# Shaping a minibinder for a polyketide cyclase-family protein

A phenylalanine on a loop marks this binding site, alongside a helical stretch rich in leucine and methionine. The target is a Planctomycetota protein of the polyketide cyclase / dehydrase and lipid transport family, possibly just one domain of it. The binder is a helical minibinder of 66 residues.

Target sequence: MSKFSLSTHIAAPPEIVFPLLSDLEHAADNISGIDQIEVLTDGPMGAGTRFRETRTTFGKQTTEEMVVTAFDEPHGYTVECDSSGAHYVATYVLIPDIWGTTVKVDFDCQATTLLAKAMAPLTLLMMGPMKKCVEGDLEDVKQLAETQEWQEA

Starting binder: SREEELRRAREKQEKARRLLREGRELFEELVENGTISEEEERQDREYLEFKADMLEAIDRRIEELQ

All structures and binding effects here come from computation, not measurement. Each step changes the parent, meaning the best binder so far, and is compared with it.

## Step 1: p.Asp44Tyr and p.Tyr47Asp

Q: On the binder's second helix, Asp44 hydrogen-bonds to target Thr113 and touches Leu115. Binder Tyr47 rests on target Ala116 and Met119 and hydrogen-bonds to Thr123. Is the binder improved by exchanging the two?

A: It appears not; predicted binding worsens. Tyr44 still touches target Thr113 and Leu115, but Asp47 reaches only Ser84. Both hydrogen bonds disappear, a plausible cause. The starting design remains the parent.

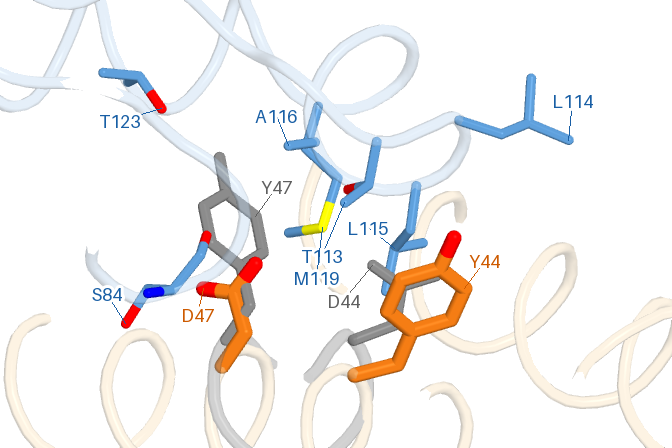
Changes p.Tyr47Asp and p.Asp44Tyr near target Thr113, Leu115, Met119 and Thr123, with old side chains gray, new ones orange and target residues blue. Throughout, dashed lines are the polar contacts of just the one model drawn; the discussion ignores those that don't recur across predictions.

## Step 2: p.Lys15Val and p.Leu26Ile

Q: On the binder's first helix, Lys15 lies against target Leu125, and Leu26 against target Leu115. Do these changes improve, impair or maintain binding?

A: They likely impair it, by the prediction. Ile26 keeps its contact, but the short Val15 only grazes target Leu125. Lost reach may matter, though packing also shifts elsewhere. The parent stays.

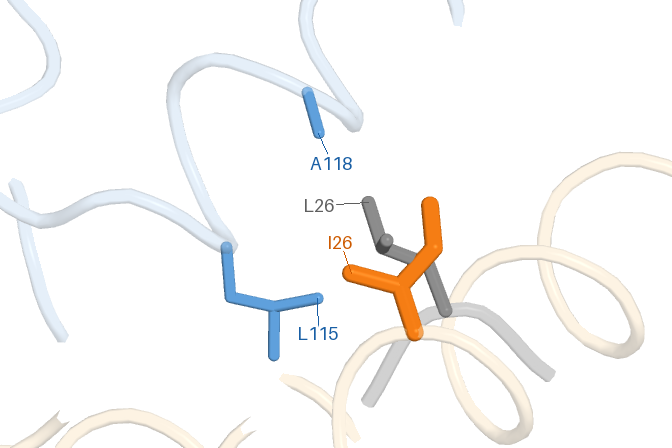
Change p.Leu26Ile beside target Leu115 and Ala118.

## Step 3: p.Gly23Ala and p.Met54Trp

Q: Binder Gly23, in the first helix, skims target Leu115 and Met119, while binder Met54, in the second, meets target Met126. How does enlarging both compare with the parent?

A: It probably underperforms in modelled binding and is dropped. Ala23 reaches target Met119, and Trp54 spreads over Thr57, Phe58, Met126 and Pro129. However, binder Tyr47 and Leu48 leave target Met119, so the added bulk may displace useful packing.

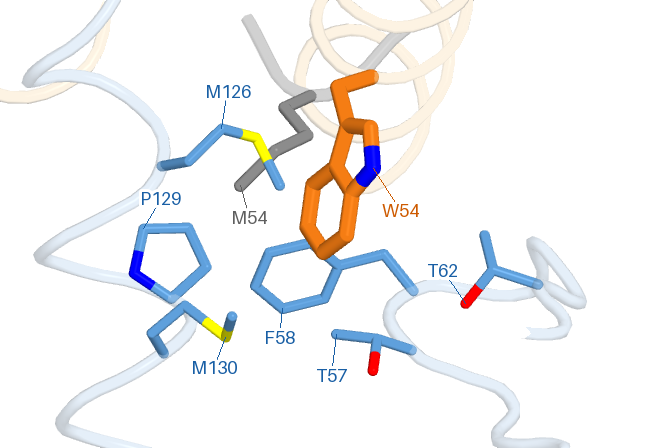
Change p.Met54Trp among target Thr57, Phe58, Met126 and Pro129.

## Step 4: p.Leu30Glu and p.Asp44Gln

Q: Binder Leu30, in the first helix, touches target Leu114, and binder Asp44 bonds to target Thr113. Is this variant worse at binding than the parent?

A: Yes, it is predicted to be far worse, and no reliable bound arrangement emerges. A charge beside a leucine could be costly, as could lengthening the hydrogen-bonding side chain. The parent stays.

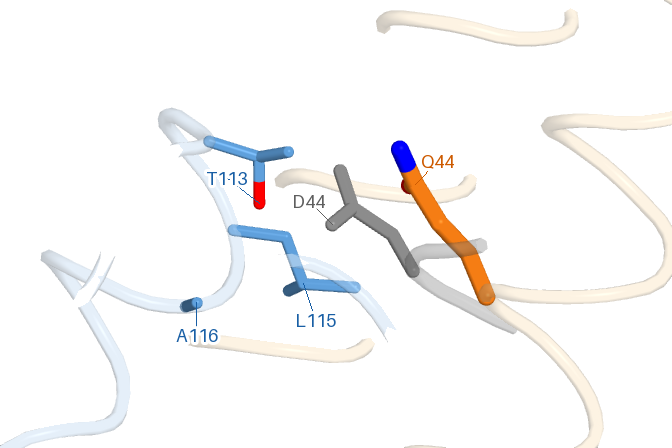
Change p.Asp44Gln near target Thr113, Leu115 and Ala116.

## Step 5: p.Met54Phe

Q: Binder Met54 touches only target Met126. Does a phenylalanine here reduce affinity?

A: No, predicted affinity increases. Phe54 contacts target Phe58, Leu122, Leu125 and Met126, and binder Phe50 settles against target Thr57, Phe58 and Met126. A few binder leucines lose contacts, but the flat, nonpolar ring seems to fit well between the target's loop and helix. This variant becomes the parent.

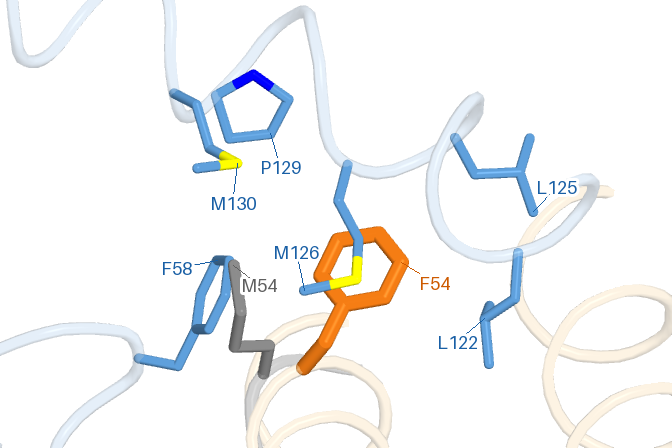
Change p.Met54Phe among target Phe58, Leu122, Leu125 and Met126.

## Step 6: p.Tyr47Lys and p.Arg60Leu

Q: Binder Tyr47 now touches target Ser84, Ala116 and Met119 and bonds to Thr123. Binder Arg60, late in the second helix, hydrogen-bonds to the backbone of target Phe58. Do these changes improve the binder?

A: It appears not; computed binding worsens sharply, and the binder's placement becomes uncertain. Lysine lacks the ring, and leucine has no side-chain donor, so either loss could be responsible. The parent stays.

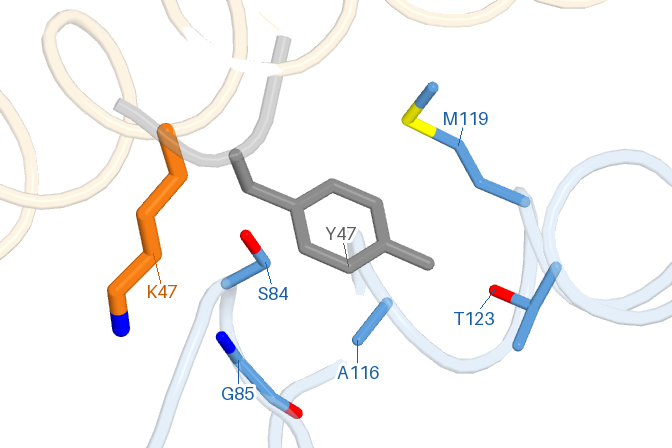
Change p.Tyr47Lys near target Ser84, Ala116, Met119 and Thr123.

## Step 7: p.Phe54Tyr

Q: Binder Phe54 sits among target Phe58, Leu122, Leu125 and Met126. Does adding a hydroxyl improve, impair or maintain binding?

A: It likely maintains predicted binding. Tyr54 keeps those contacts and adds a hydrogen bond to the backbone of target Leu125. That bond may merely repay the cost of taking the hydroxyl out of water. The parent keeps Phe54.

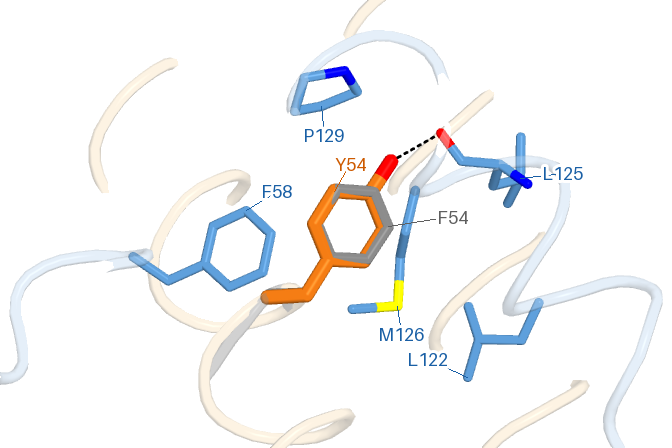
Change p.Phe54Tyr among target Phe58, Leu122, Leu125 and Met126.

## Step 8: p.Leu30Ala and p.Asp44Arg

Q: Binder Leu30 now only brushes target Leu115, while binder Asp44 touches that leucine and bonds to target Thr113. How does this pair of changes compare with the parent?

A: It probably underperforms by a wide margin, with no dependable complex predicted. The long, positive arginine is the likelier culprit, though shrinking Leu30 could also loosen the binder's own fold. The parent stays.

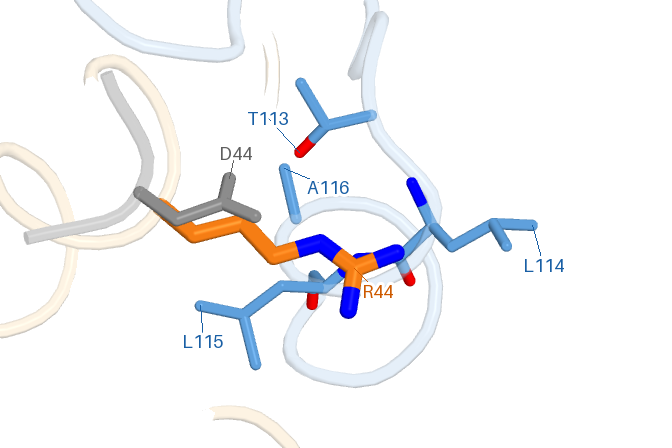
Change p.Asp44Arg, laid onto the parent's pose, near target Thr113, Leu114 and Leu115.

## Step 9: p.Lys12Arg and p.Asp44Asn

Q: Binder Lys12, in the first helix, grazes target Leu125, and binder Asp44 bonds to target Thr113. Is a variant with close chemical relatives at both positions worse at binding?

A: Yes, far worse in the prediction, so it is dropped. Arg12 still grazes target Leu125, and Asn44 keeps both the Thr113 bond and the Leu115 contact. The contacts do not explain the loss. Aspartate's charge may matter, but it is not tested alone.

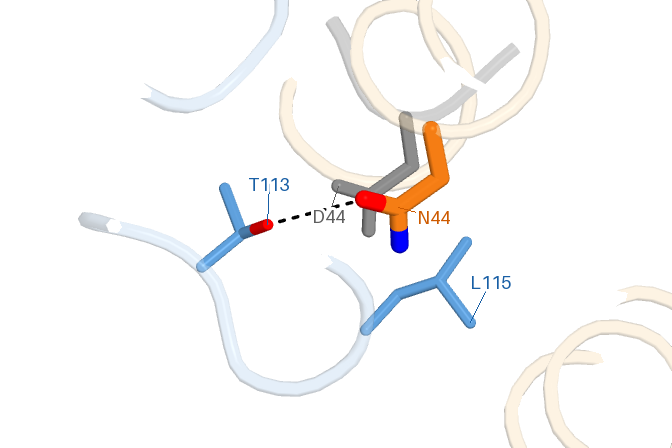
Change p.Asp44Asn beside target Thr113 and Leu115.

## Step 10: p.Leu20Phe

Q: Binder Leu20, in the first helix, makes only glancing contact with target Met119 and Leu122. Does phenylalanine reduce affinity?

A: Yes, modelled affinity decreases. Phe20 gains a hold on target Leu122, but binder Phe54 loses both Leu122 and Leu125. The new ring seems to compete with a better-placed one. The parent stays.

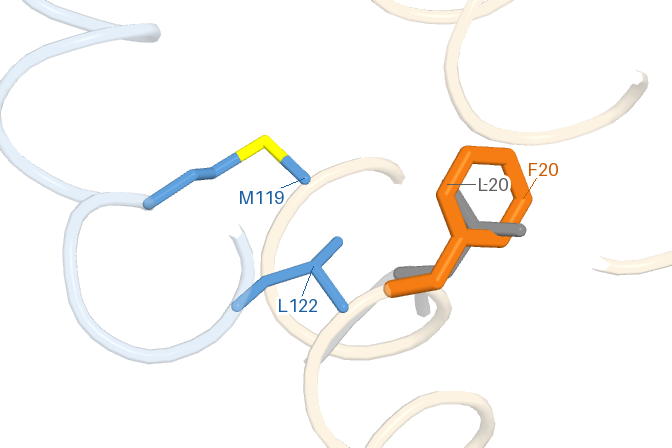
Change p.Leu20Phe beside target Met119 and Leu122.

## Step 11: p.Phe27Ile

Q: Binder Phe27, in the first helix, leans on target Leu115. Is the binder improved by isoleucine here?

A: It appears not; predicted binding worsens greatly. Ile27 has no lasting contact with the target, suggesting that a shorter, branched side chain cannot span the gap. The parent stays.

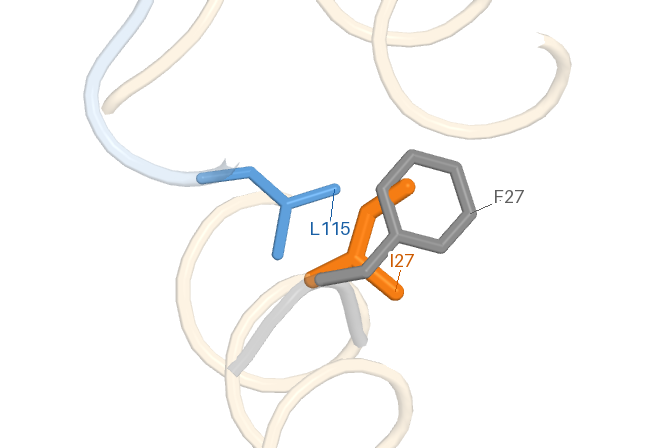
Change p.Phe27Ile near target Leu115.

## Step 12: p.Phe54Trp

Q: Binder Phe54 links target Phe58 with Leu122, Leu125 and Met126. Does a larger ring system improve, impair or maintain binding?

A: It likely impairs computed binding severely. Trp54 keeps target Phe58 and Met126 and reaches Pro129, but leaves both leucines. Binder Phe50 also loses target Thr57 and Phe58. Tryptophan seems too large to sit where phenylalanine does, and the parent stays.

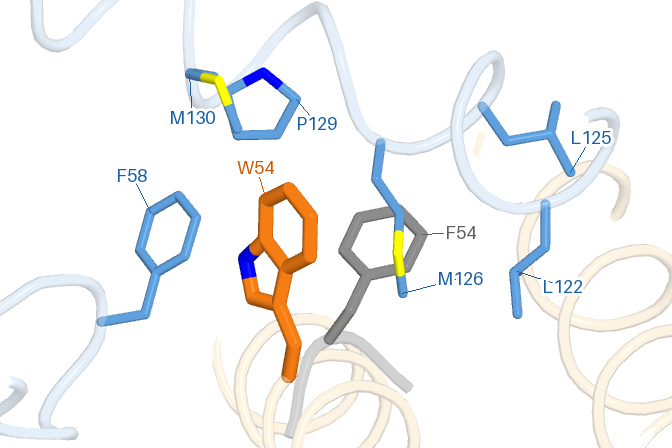
Change p.Phe54Trp among target Phe58, Leu122, Leu125, Met126 and Pro129.

## Step 13: p.Glu46His and p.Arg60Glu

Q: On the binder's second helix, Glu46 hydrogen-bonds to target Ser84, and Arg60 to the backbone of target Phe58. How does replacing both compare with the parent?

A: It is expected to underperform badly and is dropped. His46 hardly reaches target Ser84, and Glu60, unable to donate a bond to a backbone carbonyl, loses steady contact. Binder Phe54 also leaves target Leu122. The missing bonds may contribute, though their effects cannot be separated.

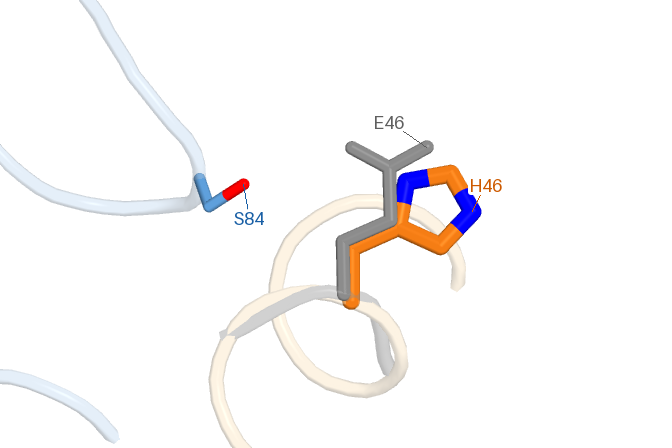
Change p.Glu46His near target Ser84.

## Step 14: p.Phe27Met

Q: Binder Phe27 rests on target Leu115. Is a methionine variant worse at binding than the parent?

A: Yes, predicted binding is worse, though less so than with isoleucine. Met27 still reaches target Leu115, but a flexible chain probably offers less firm support than a ring. The parent stays.

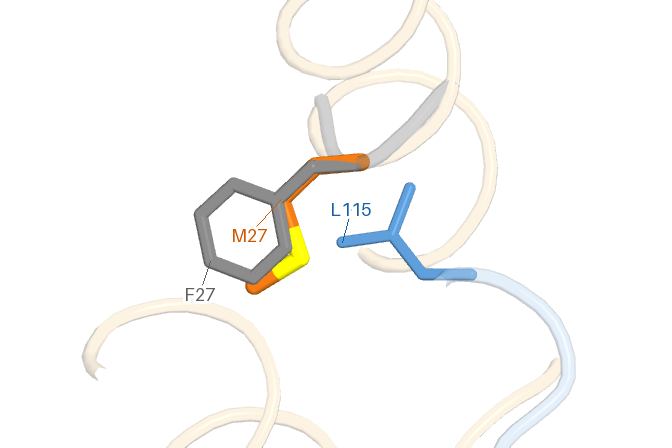
Change p.Phe27Met beside target Leu115.

## Step 15: p.Leu19Phe and p.Asp53Glu

Q: Binder Leu19, in the first helix, covers target Pro121 and Leu122. Binder Asp53, in the second, forms a salt bridge with target Lys60. Does enlarging both reduce affinity?

A: Yes, computed affinity decreases. Phe19 keeps its contacts and adds target Leu125, while Glu53 preserves the salt bridge, so the contacts leave the decline unexplained. The parent stays.

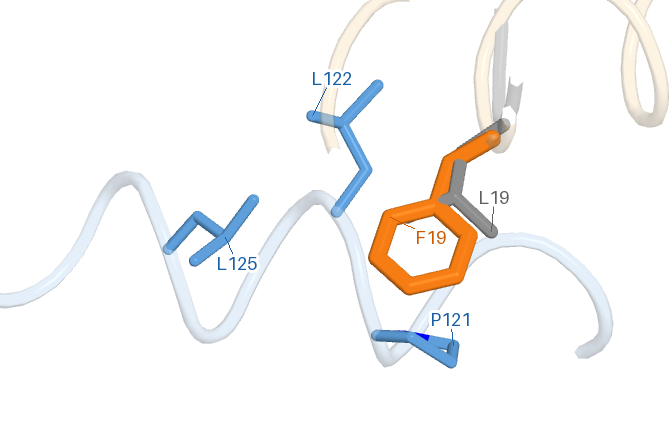
Change p.Leu19Phe beside target Pro121, Leu122 and Leu125.

## Step 16: p.Leu26Tyr and p.Gln43Tyr

Q: Binder Leu26 touches target Leu115, while binder Gln43, in the second helix, skims target Ser84, Gly85 and Thr113. Is the binder improved by tyrosines at both?

A: It appears not; modelled binding worsens. Tyr26 adds target Ala118, but Tyr43 finds no stable partner. Binder Glu46 loses its bond to target Ser84, and binder Phe50 leaves target Thr57 and Met126, hinting that the bulk shifts the second helix. The parent stays.

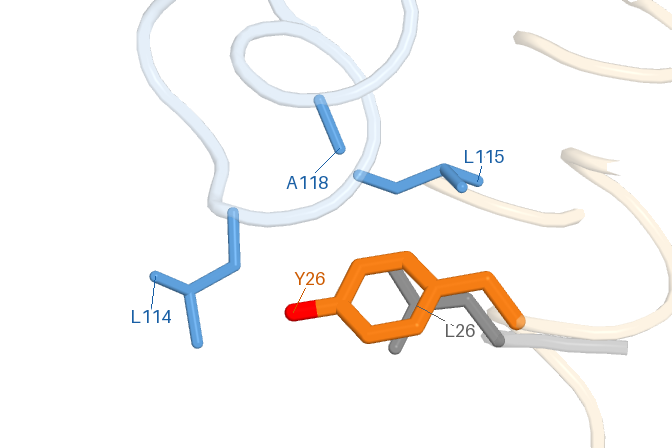
Change p.Leu26Tyr near target Leu114, Leu115 and Ala118.

## Step 17: p.Phe50Met and p.Lys51Gly

Q: Midway along the binder's second helix, Phe50 touches target Thr57, Phe58 and Met126. Binder Lys51 lies on target Leu122 and Met126 and hydrogen-bonds to Thr123. Do these changes improve, impair or maintain binding?

A: They likely improve it, and the predicted gain is large. Met50 keeps target Phe58 and Met126, while Gly51 makes only faint contact. Binder Gln43 now meets target Gly85 and Thr113, and binder Glu46 rests on target Ser84 without its hydrogen bond. Removing bulk, and a charge from nonpolar surroundings, may let the helix seat better, although neither change can be credited alone. This variant becomes the parent.

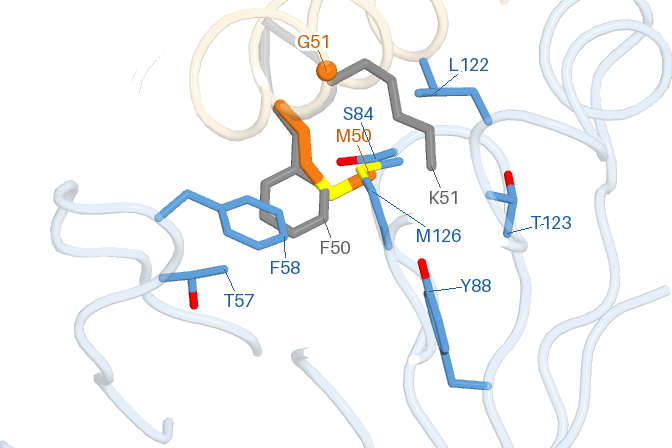
Changes p.Phe50Met and p.Lys51Gly near target Thr57, Phe58, Leu122, Thr123 and Met126.

## Step 18: p.Glu29Arg and p.Glu46Gln

Q: Binder Glu29, in the first helix, has no regular target partner, and binder Glu46 rests on target Ser84. How does replacing both compare with the parent?

A: It probably matches the parent in predicted binding. Arg29 also stays clear of the target. Gln46 adds a bond to the backbone of target Ser84, while binder Gln43 loses target Thr113. Neither glutamate's charge seems essential, and the parent stays.

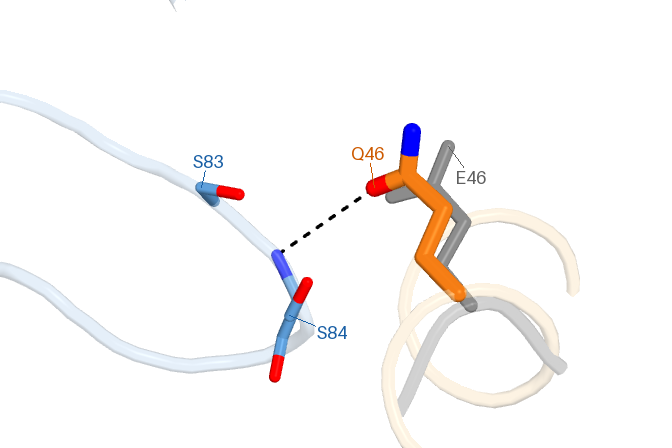
Change p.Glu46Gln beside target Ser83 and Ser84.

## Step 19: p.Phe54Gln

Q: Binder Phe54 still contacts target Phe58, Leu122, Leu125 and Met126. Is a glutamine variant worse at binding?

A: Yes, it is predicted to be worse. Gln54 bonds to the backbone of target Leu125 and keeps the other contacts except Leu122. A polar amide seems a poor substitute for a ring on this oily surface. The parent stays.

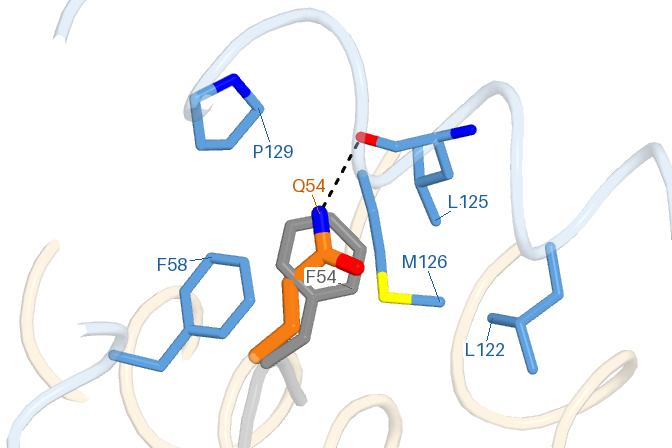
Change p.Phe54Gln among target Phe58, Leu122, Leu125 and Met126.

## What this target wants

The best design comes from step 17 and carries p.Phe50Met, p.Lys51Gly and p.Met54Phe. It is predicted to bind far better than the start, with a confidently modelled interface.

Final binder: SREEELRRAREKQEKARRLLREGRELFEELVENGTISEEEERQDREYLEMGADFLEAIDRRIEELQ

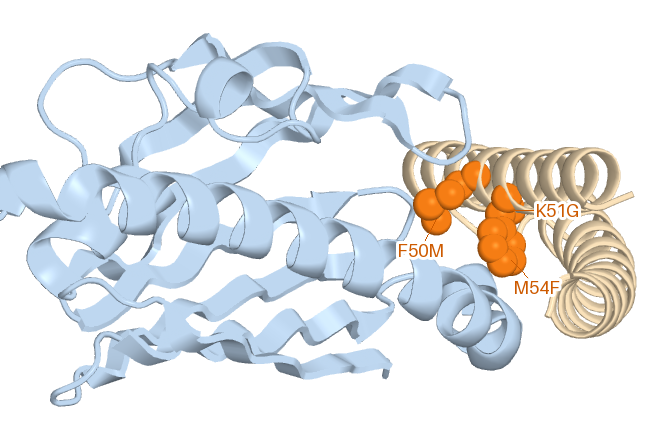
The final complex, with the target pale blue, the binder pale orange and side chains that differ from the start shown as orange spheres.

The predictions favor phenylalanine or tyrosine at binder position 54, bridging target Phe58 and the helical patch of Leu122, Leu125 and Met126. Nearby, they favor Met50 and Gly51 together. On the binder's first helix, they prefer Phe27 against target Leu115, and Leu20 over a larger ring.

They also favor keeping binder Asp44 bonded to target Thr113, binder Tyr47 against target Met119 and Thr123, and binder Arg60 at the backbone of target Phe58. This evidence is less direct, because these residues are only ever changed alongside another.

The changes to avoid, by these predictions, are tryptophan or glutamine at binder position 54, isoleucine or methionine at 27, and added bulk that dislodges neighboring side chains. Extra contacts or hydrogen bonds do not by themselves bring better computed binding; a close fit to the nonpolar surface appears to count for more.